Client: The target is the pilin gene-inverting protein from Alphaproteobacteria, possibly just one domain: MLFEATGSYDSCLRRALAAAAIPFARVNPARARDFARATGRLAKTDAIDAQMLAAMARSLRPACTSTPSLEREALARLHKRRDQLVLMRKQERTRLVAIDDPIIIEDIEAHIAWLAKQIAEIERQISALIKASAQLTEDQTLLRSIPGIGPVAAATLSALMPELGCLSPKSVAAMAGLAPFNVDSGQFRGRRIIKGGRRRVREALYMAAVSAIRSAHRFAQIYKAMINAGKPAKVAIIAIARKILVTANAIIRDKKPFHP

The starting nanobody, numbered sequentially, is: QVQLQESGGGLVQAGGSLRLSCAASGSSFKFFVMGWYRQAPGKEREFVATIFLQGITIYADSVKGRFTISRDNAKNTVYLQMNSLKPEDTAVYYCAVDDGDDFDWDDEDDYWGQGTQVTVSS

Computed backbone of the complex, before any changes:
Amino acid sequence: MLFEATGSYDSCLRRALAAAAIPFARVNPARARDFARATGRLAKTDAIDAQMLAAMARSLRPACTSTPSLEREALARLHKRRDQLVLMRKQERTRLVAIDDPIIIEDIEAHIAWLAKQIAEIERQISALIKASAQLTEDQTLLRSIPGIGPVAAATLSALMPELGCLSPKSVAAMAGLAPFNVDSGQFRGRRIIKGGRRRVREALYMAAVSAIRSAHRFAQIYKAMINAGKPAKVAIIAIARKILVTANAIIRDKKPFHP
Amino acid sequence: QVQLQESGGGLVQAGGSLRLSCAASGSSFKFFVMGWYRQAPGKEREFVATIFLQGITIYADSVKGRFTISRDNAKNTVYLQMNSLKPEDTAVYYCAVDDGDDFDWDDEDDYWGQGTQVTVSS
Repeated sequence: MLFEATGSYDSCLRRALAAAAIPFARVNPARARDFARATGRLAKTDAIDAQMLAAMARSLRPACTSTPSLEREALARLHKRRDQLVLMRKQERTRLVAIDDPIIIEDIEAHIAWLAKQIAEIERQISALIKASAQLTEDQTLLRSIPGIGPVAAATLSALMPELGCLSPKSVAAMAGLAPFNVDSGQFRGRRIIKGGRRRVREALYMAAVSAIRSAHRFAQIYKAMINAGKPAKVAIIAIARKILVTANAIIRDKKPFHP
Repeated sequence: QVQLQESGGGLVQAGGSLRLSCAASGSSFKFFVMGWYRQAPGKEREFVATIFLQGITIYADSVKGRFTISRDNAKNTVYLQMNSLKPEDTAVYYCAVDDGDDFDWDDEDDYWGQGTQVTVSS
């Protein structure tokens, strides 16, 4: 990780803005665009005008106007690296299925073993970072009280959805790309934003939904009802993932563990 | 394009067993969701069993305890072991798989096999 190039300069600016209690969009056009979409206002360009920033600031709760802590930024960087390693491992596993050359198989298997080792090390560093922060530890405890959310999913939500607890149920679902009705097919810019910003959140919530279906009979009943009504399995799982996300948002907002 | 090849259906006496197989080929090597469905004559298609990538299984109440779903990820194949078959299990059995990666809600259709007939005589 490069400390000198970007982290220290940007970190100084972010700390100064947090110390002044300035409402953030932090000049991050992608996050401001996500907010605009979640509130039903779509930005047509990458540029964000002052009116949209003001609307965003008025909609957020006062506790949500500060910039992310240094610990949360470090968590996000570690989680991004983990995602890169996991993707590399998936790519190598895919190649392995199609190959029958023993020399190439051995090479690919050695690389997969190395990636697994690196992923485990990053996960250890993530766990250590969370343990060192009282705020992240509290959030992890709250999130893990939800059926289907394990340690990995809870860490993903903390790292990649810092606005959790700060938005309405509709807005948080839209920001994660789990809104019940997608705004028409063919919105390539919308898909690119979701794909680039929130895909790992959707994957984590999808896996949490599968786990919840096994562990909570109510979610199993919802799944079966949707399947018997003719819905594709993926649609049924995404609906449950949305319910889990809305619950996670409420739990972080209210600082109360999951209660059935 | 995902292509599904079902096999293992046939005629069996009540109390007997059958094992259905569905091999998937084409575009994706790892389906997150694979499942079995059935449709009896004059009835709507109904859910039988689902297996997720991590091995978690869900069964319809009517088959729980008698049917076992399993998968072989190396072969992209899903199986349905059907034991203690009853005449009411008579149906065309379909396998279905999701479209694979990306967790993108605009790719929501499942891929379906053409079905295999299971007939349970009394």

Consultant: Nothing here is measured; all structures and effects on binding are computed predictions.

Client: Does W105F/E108M in CDR3 make a stronger binder, a weaker one, or neither?

Consultant: Stronger, by prediction, so this becomes the parent. F105 keeps tryptophan's contacts with target L178 and I238, trading I194 for R202 and K234. M108 adds target K234 and I238 to glutamate's contact with V235. Methionine plausibly suits this greasy patch better than a charge, though either edit could be responsible.

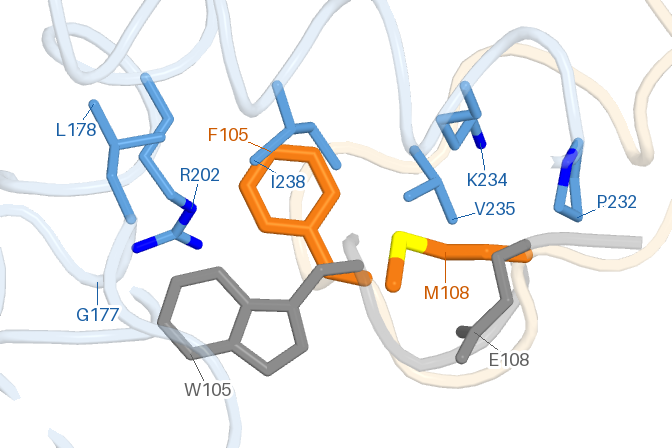
W105F/E108M near target L178, K234, V235 and I238, with old side chains gray, new ones orange and the target blue. Here and below, any dashes link polar atoms that lie close in one sampled model; the description keeps to bonds found in a majority of the models.

Client: Is binding better after D98K/G100D in CDR3?

Consultant: No, it's predicted to be far worse, with no reliable pose. Both original residues graze target K234. A lysine could repel it, and replacing glycine could restrict the loop.

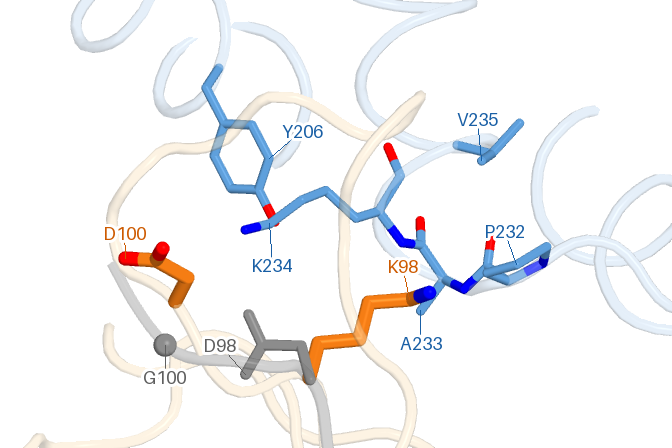
D98K/G100D overlaid on the parent's pose, near target Y206 and K234.

Client: Does I56N/D102Q gain affinity?

Consultant: No, predicted affinity falls. In CDR2, N56 keeps isoleucine's contact with target R214 but loses V210. In CDR3, Q102 only brushes the target, where aspartate had no stable contact. The loop also gains backbone bonds to target K234 but loses bonds to R202. Losing hydrophobic packing may contribute.

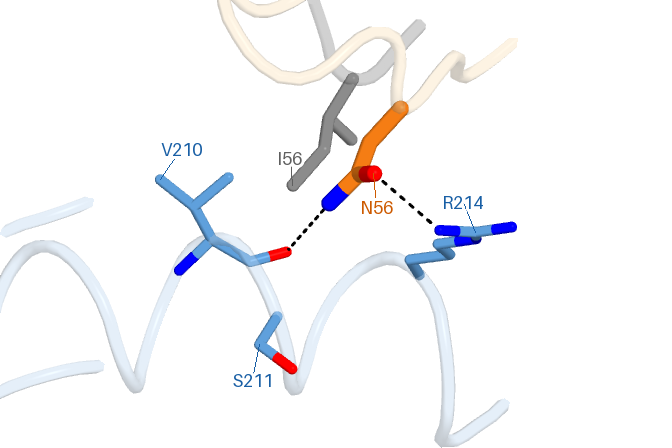
I56N beside target V210, S211 and R214.

Client: Would D104E be preferred over the parent?

Consultant: No, neither is predicted to bind better. This CDR3 aspartate pairs with target R202, and the longer glutamate reaches R199 too. Binder F32 meanwhile loses target Y206, perhaps offsetting the extra salt bridge.

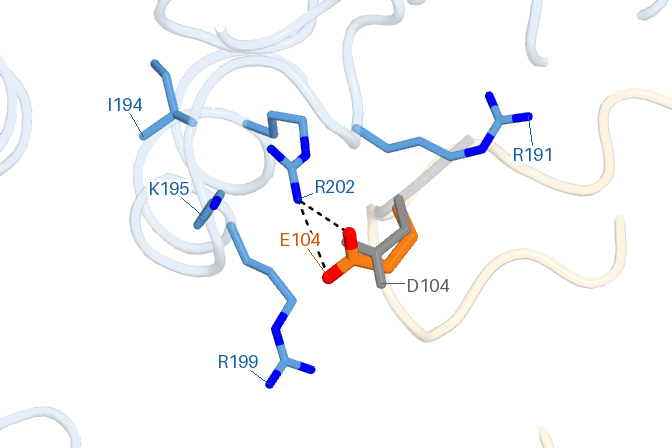
D104E with target R199 and R202.

Client: How does T50D/F103E change affinity?

Consultant: It probably lowers it sharply; the model finds no convincing pose. In the parent, CDR2's T50 hydrogen-bonds to target Y223, and CDR3's F103 lies against E203 and Y206. Burying an aspartate could be costly, as could swapping a ring for an acid beside E203.

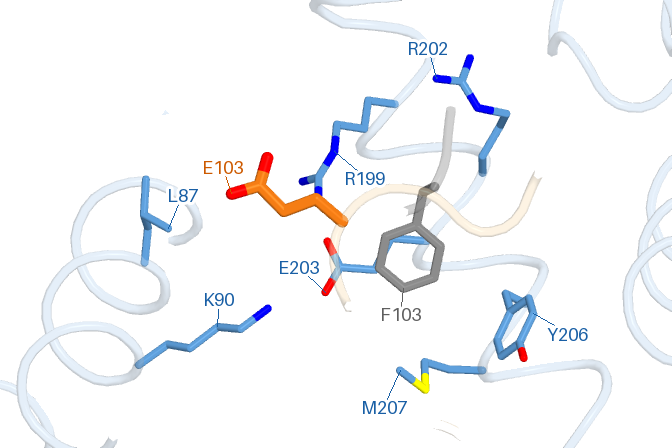
F103E overlaid on the parent's pose, near target R202, E203 and Y206.

Client: Does F52Y/F103N show enhanced affinity?

Consultant: No, predicted affinity is greatly diminished, and the placement is uncertain. CDR2's F52 normally nestles among target V210, Y223 and I237, which may not accommodate a hydroxyl. N103 also removes the ring beside target Y206, so I can't separate the causes.

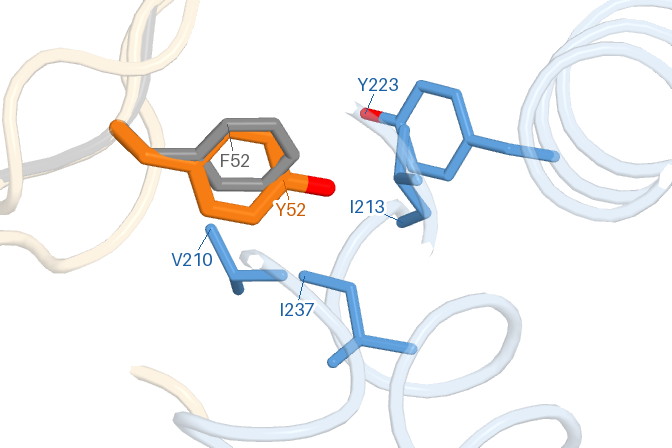
F52Y overlaid on the parent's pose, among target V210, I213, Y223 and I237.

Client: Is V33T/D102K stronger, weaker or unchanged?

Consultant: Much weaker in the model, with no dependable pose. Threonine adds polarity where CDR1's V33 meets target A233. D102 has no steady partner in the parent, but lysine there might be repelled by nearby target R199.

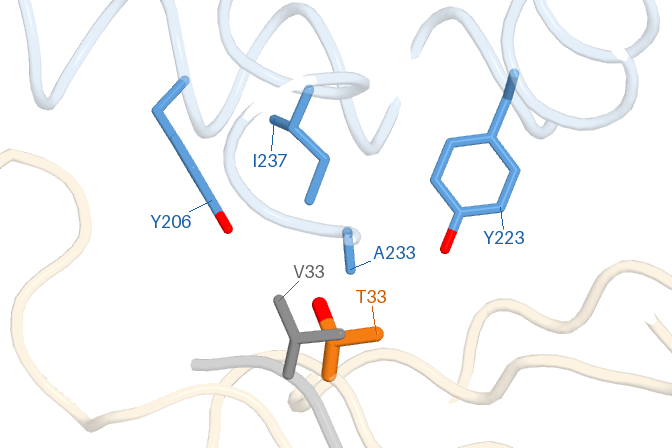
V33T near target Y223, A233 and I237.

Client: Is binding better after F103Y/D110Q?

Consultant: Not better; it's predicted to be about the same. Y103 still lies against target E203 and Y206, and Q110, also in CDR3, still touches P232. Bonds to target R202 disappear, while binder D98 gains bonds to the A233 and K234 backbone. Either aromatic ring seems workable at 103.

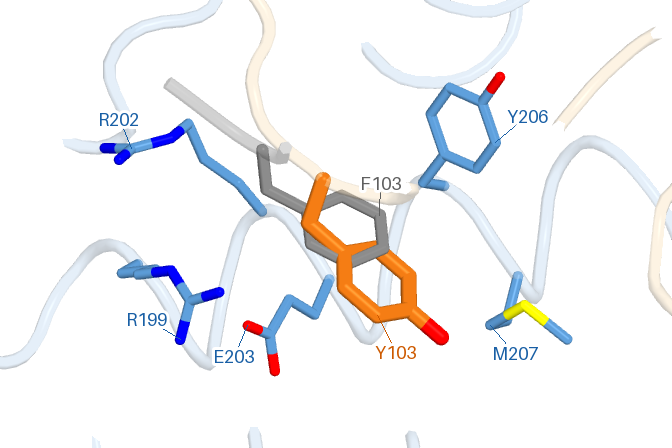
F103Y beside target R202, E203 and Y206.

Client: Is K30R in CDR1 a gain-of-affinity edit?

Consultant: No, predicted affinity is essentially unchanged. Lysine only skims target K90, and arginine finds no lasting partner, suggesting a peripheral position.

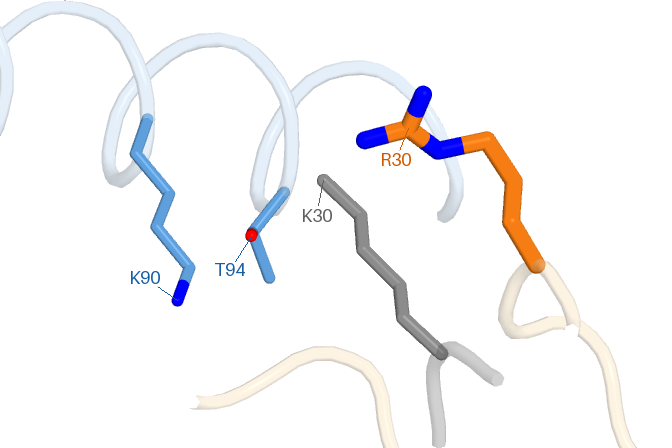
K30R near target K90 and T94.

Client: Would F32L in CDR1 be preferred over the parent?

Consultant: Yes, it's predicted to bind better and becomes the parent. Leucine keeps phenylalanine's packing against target Y206 and adds a hydrogen bond involving the backbone. Binder F52 and I58 also reach target I213, so the smaller side chain may let the surfaces settle closer.

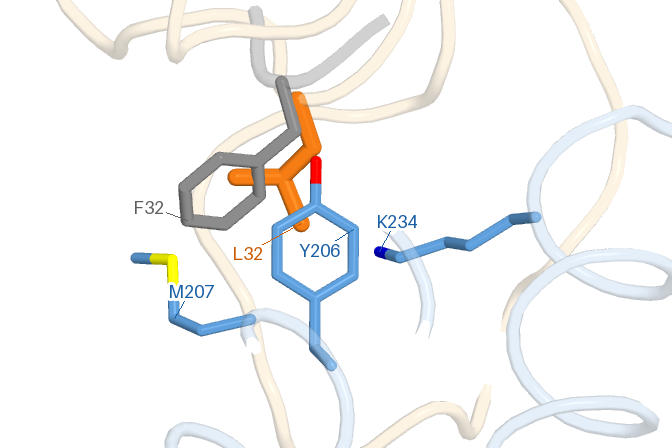
F32L with target Y206, M207 and K234.

Client: How does D104Y change affinity?

Consultant: It probably reduces it greatly, and no credible pose emerges. Tyrosine cannot make aspartate's salt bridge to target R202, but step 8 loses that bridge without penalty. The ring's bulk or a disturbed loop may matter more.

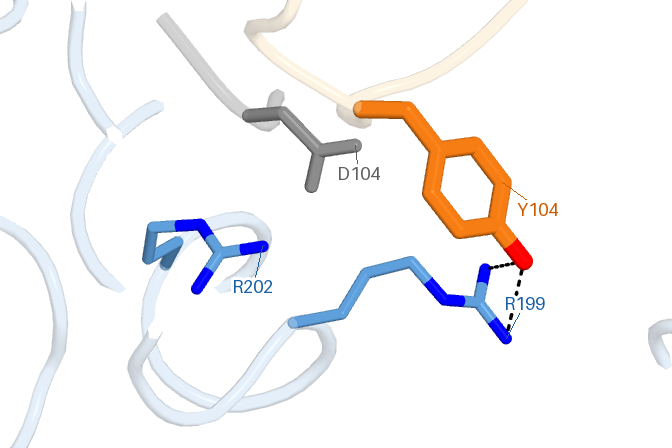
D104Y near target R199 and R202.

Client: Does D109E in CDR3 enhance affinity?

Consultant: No, predicted affinity is comparable. Aspartate hardly reaches target P232, and glutamate holds no steady contact, so little appears to be at stake.

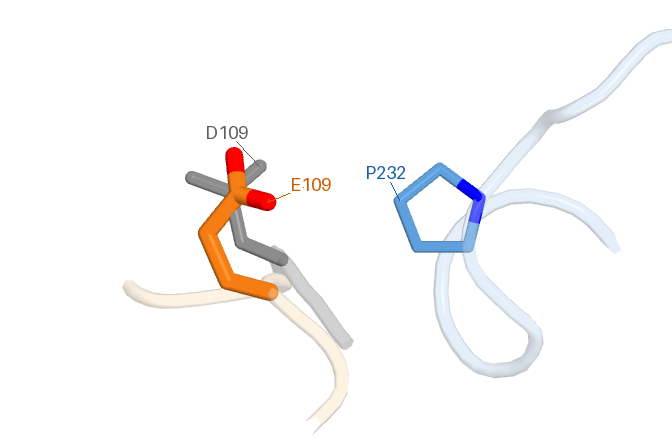
D109E near target P232.

Client: Where does I58W in CDR2 fall: stronger, weaker or no change?

Consultant: Far weaker by prediction, without a trustworthy pose. Isoleucine fits among target I213, A220, Y223 and K224. Tryptophan is hydrophobic too, but probably too large for that space.

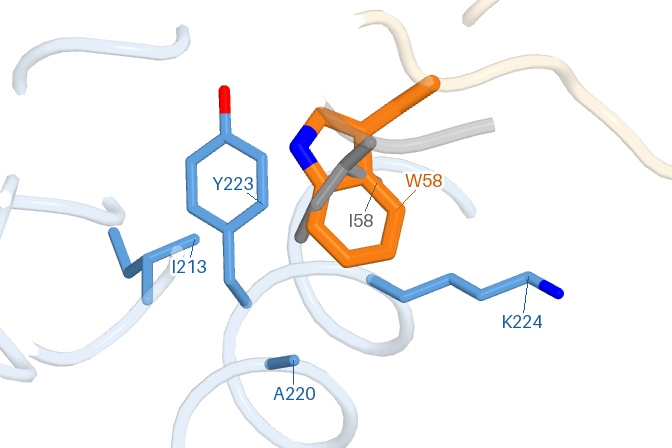
I58W among target I213, A220, Y223 and K224.

Client: Is binding better after D101N/D104N in CDR3?

Consultant: Not better; the prediction barely moves. N101 loses a glancing contact with target R199, and N104 exchanges the R202 salt bridge for a backbone bond to K234. Neither charge seems essential, which supports bulk as tyrosine's problem at 104.

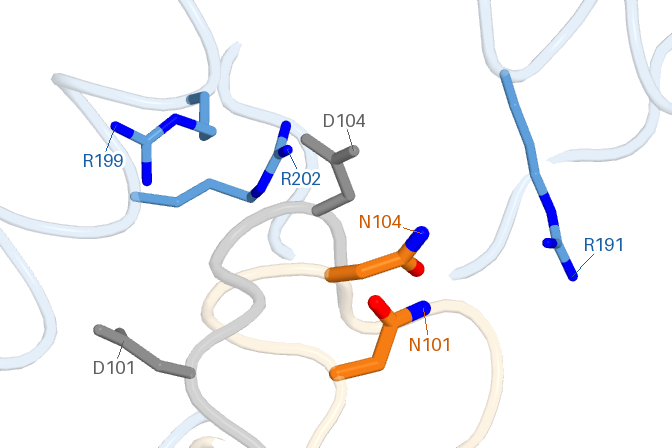
D101N/D104N near target R191, R199 and R202.

Client: Does D110E gain affinity?

Consultant: Yes, predicted affinity improves, making this the parent. Like aspartate, glutamate rests against target P232 and hydrogen-bonds to the A233 backbone, so its own contacts don't explain the gain. Elsewhere, binder Q54 bonds to target Y206, D107 to K234, and M108 reaches F181, while Y37 leaves I227. The extra length may let the loops reseat.

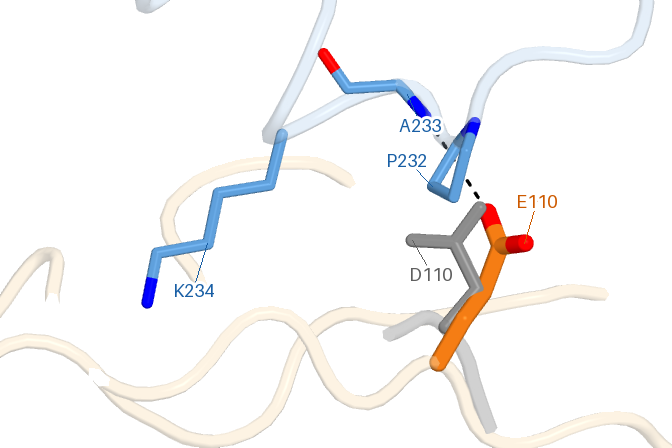
D110E beside target P232, A233 and K234.

Client: Would D99E/D104E in CDR3 be preferred over the parent?

Consultant: No, the parent is predicted to bind better. D99's salt bridge to target K234 dwindles to a faint contact, while E104 swaps a backbone bond to K234 for a bridge to R202. Binder L53 also loses target Y206, and F52 loses I213. D104E alone is neutral in step 4, which points to D99E, although the parent differs.

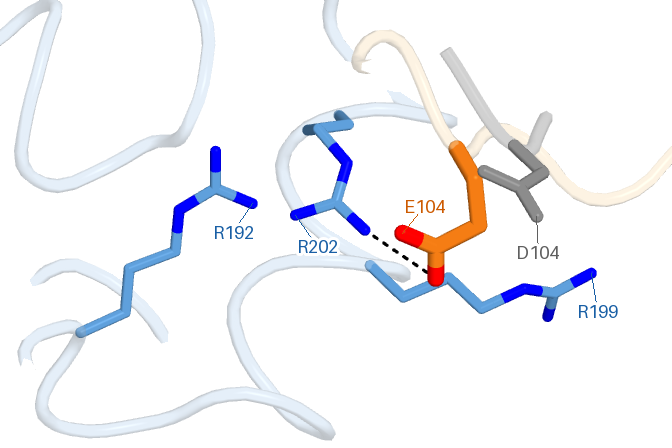
D104E near target R192, R199 and R202.

Client: Which design is best overall?

Consultant: The one carrying F32L/W105F/E108M/D110E. It's predicted to bind far better than the start, with moderate confidence in the interface. Its sequence is: QVQLQESGGGLVQAGGSLRLSCAASGSSFKFLVMGWYRQAPGKEREFVATIFLQGITIYADSVKGRFTISRDNAKNTVYLQMNSLKPEDTAVYYCAVDDGDDFDFDDMDEYWGQGTQVTVSS

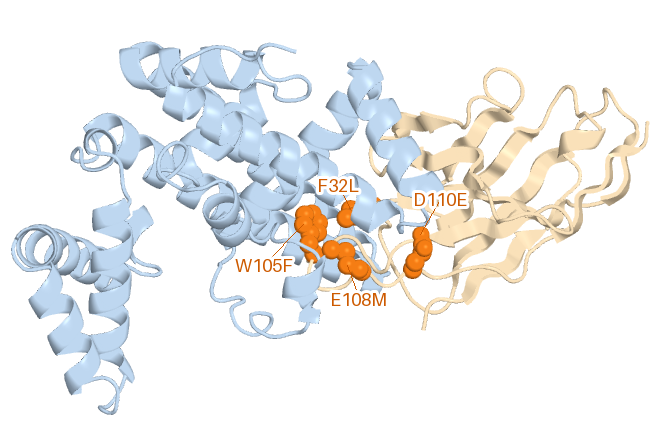
The final complex, with the target pale blue, the binder pale orange and the changed side chains as orange spheres.

Client: What does this target want from a binder?

Consultant: The predictions favor well-fitted hydrophobic side chains against its helices. Binder F52, I56 and I58 cover the patch around target V210, I213 and Y223, with T50 hydrogen-bonding to Y223. Leucine at 32 and an aromatic at 103 suit target Y206, while F105 and M108 cover L178, V235 and I238.

Around that core, they favor a short acid at binder 99 for target K234, glutamate at 110 beside P232 and A233, and keeping framework D61 paired with K224. Conservative edits at binder 30, 101 and 109 matter little.

They disfavor large rings at 58 and 104. Less certainly, since those edits come in pairs, they argue against added polarity at 33, 50, 52 and 56, losing the ring at 103, and lysine at 98 or 102, facing the target's basic residues.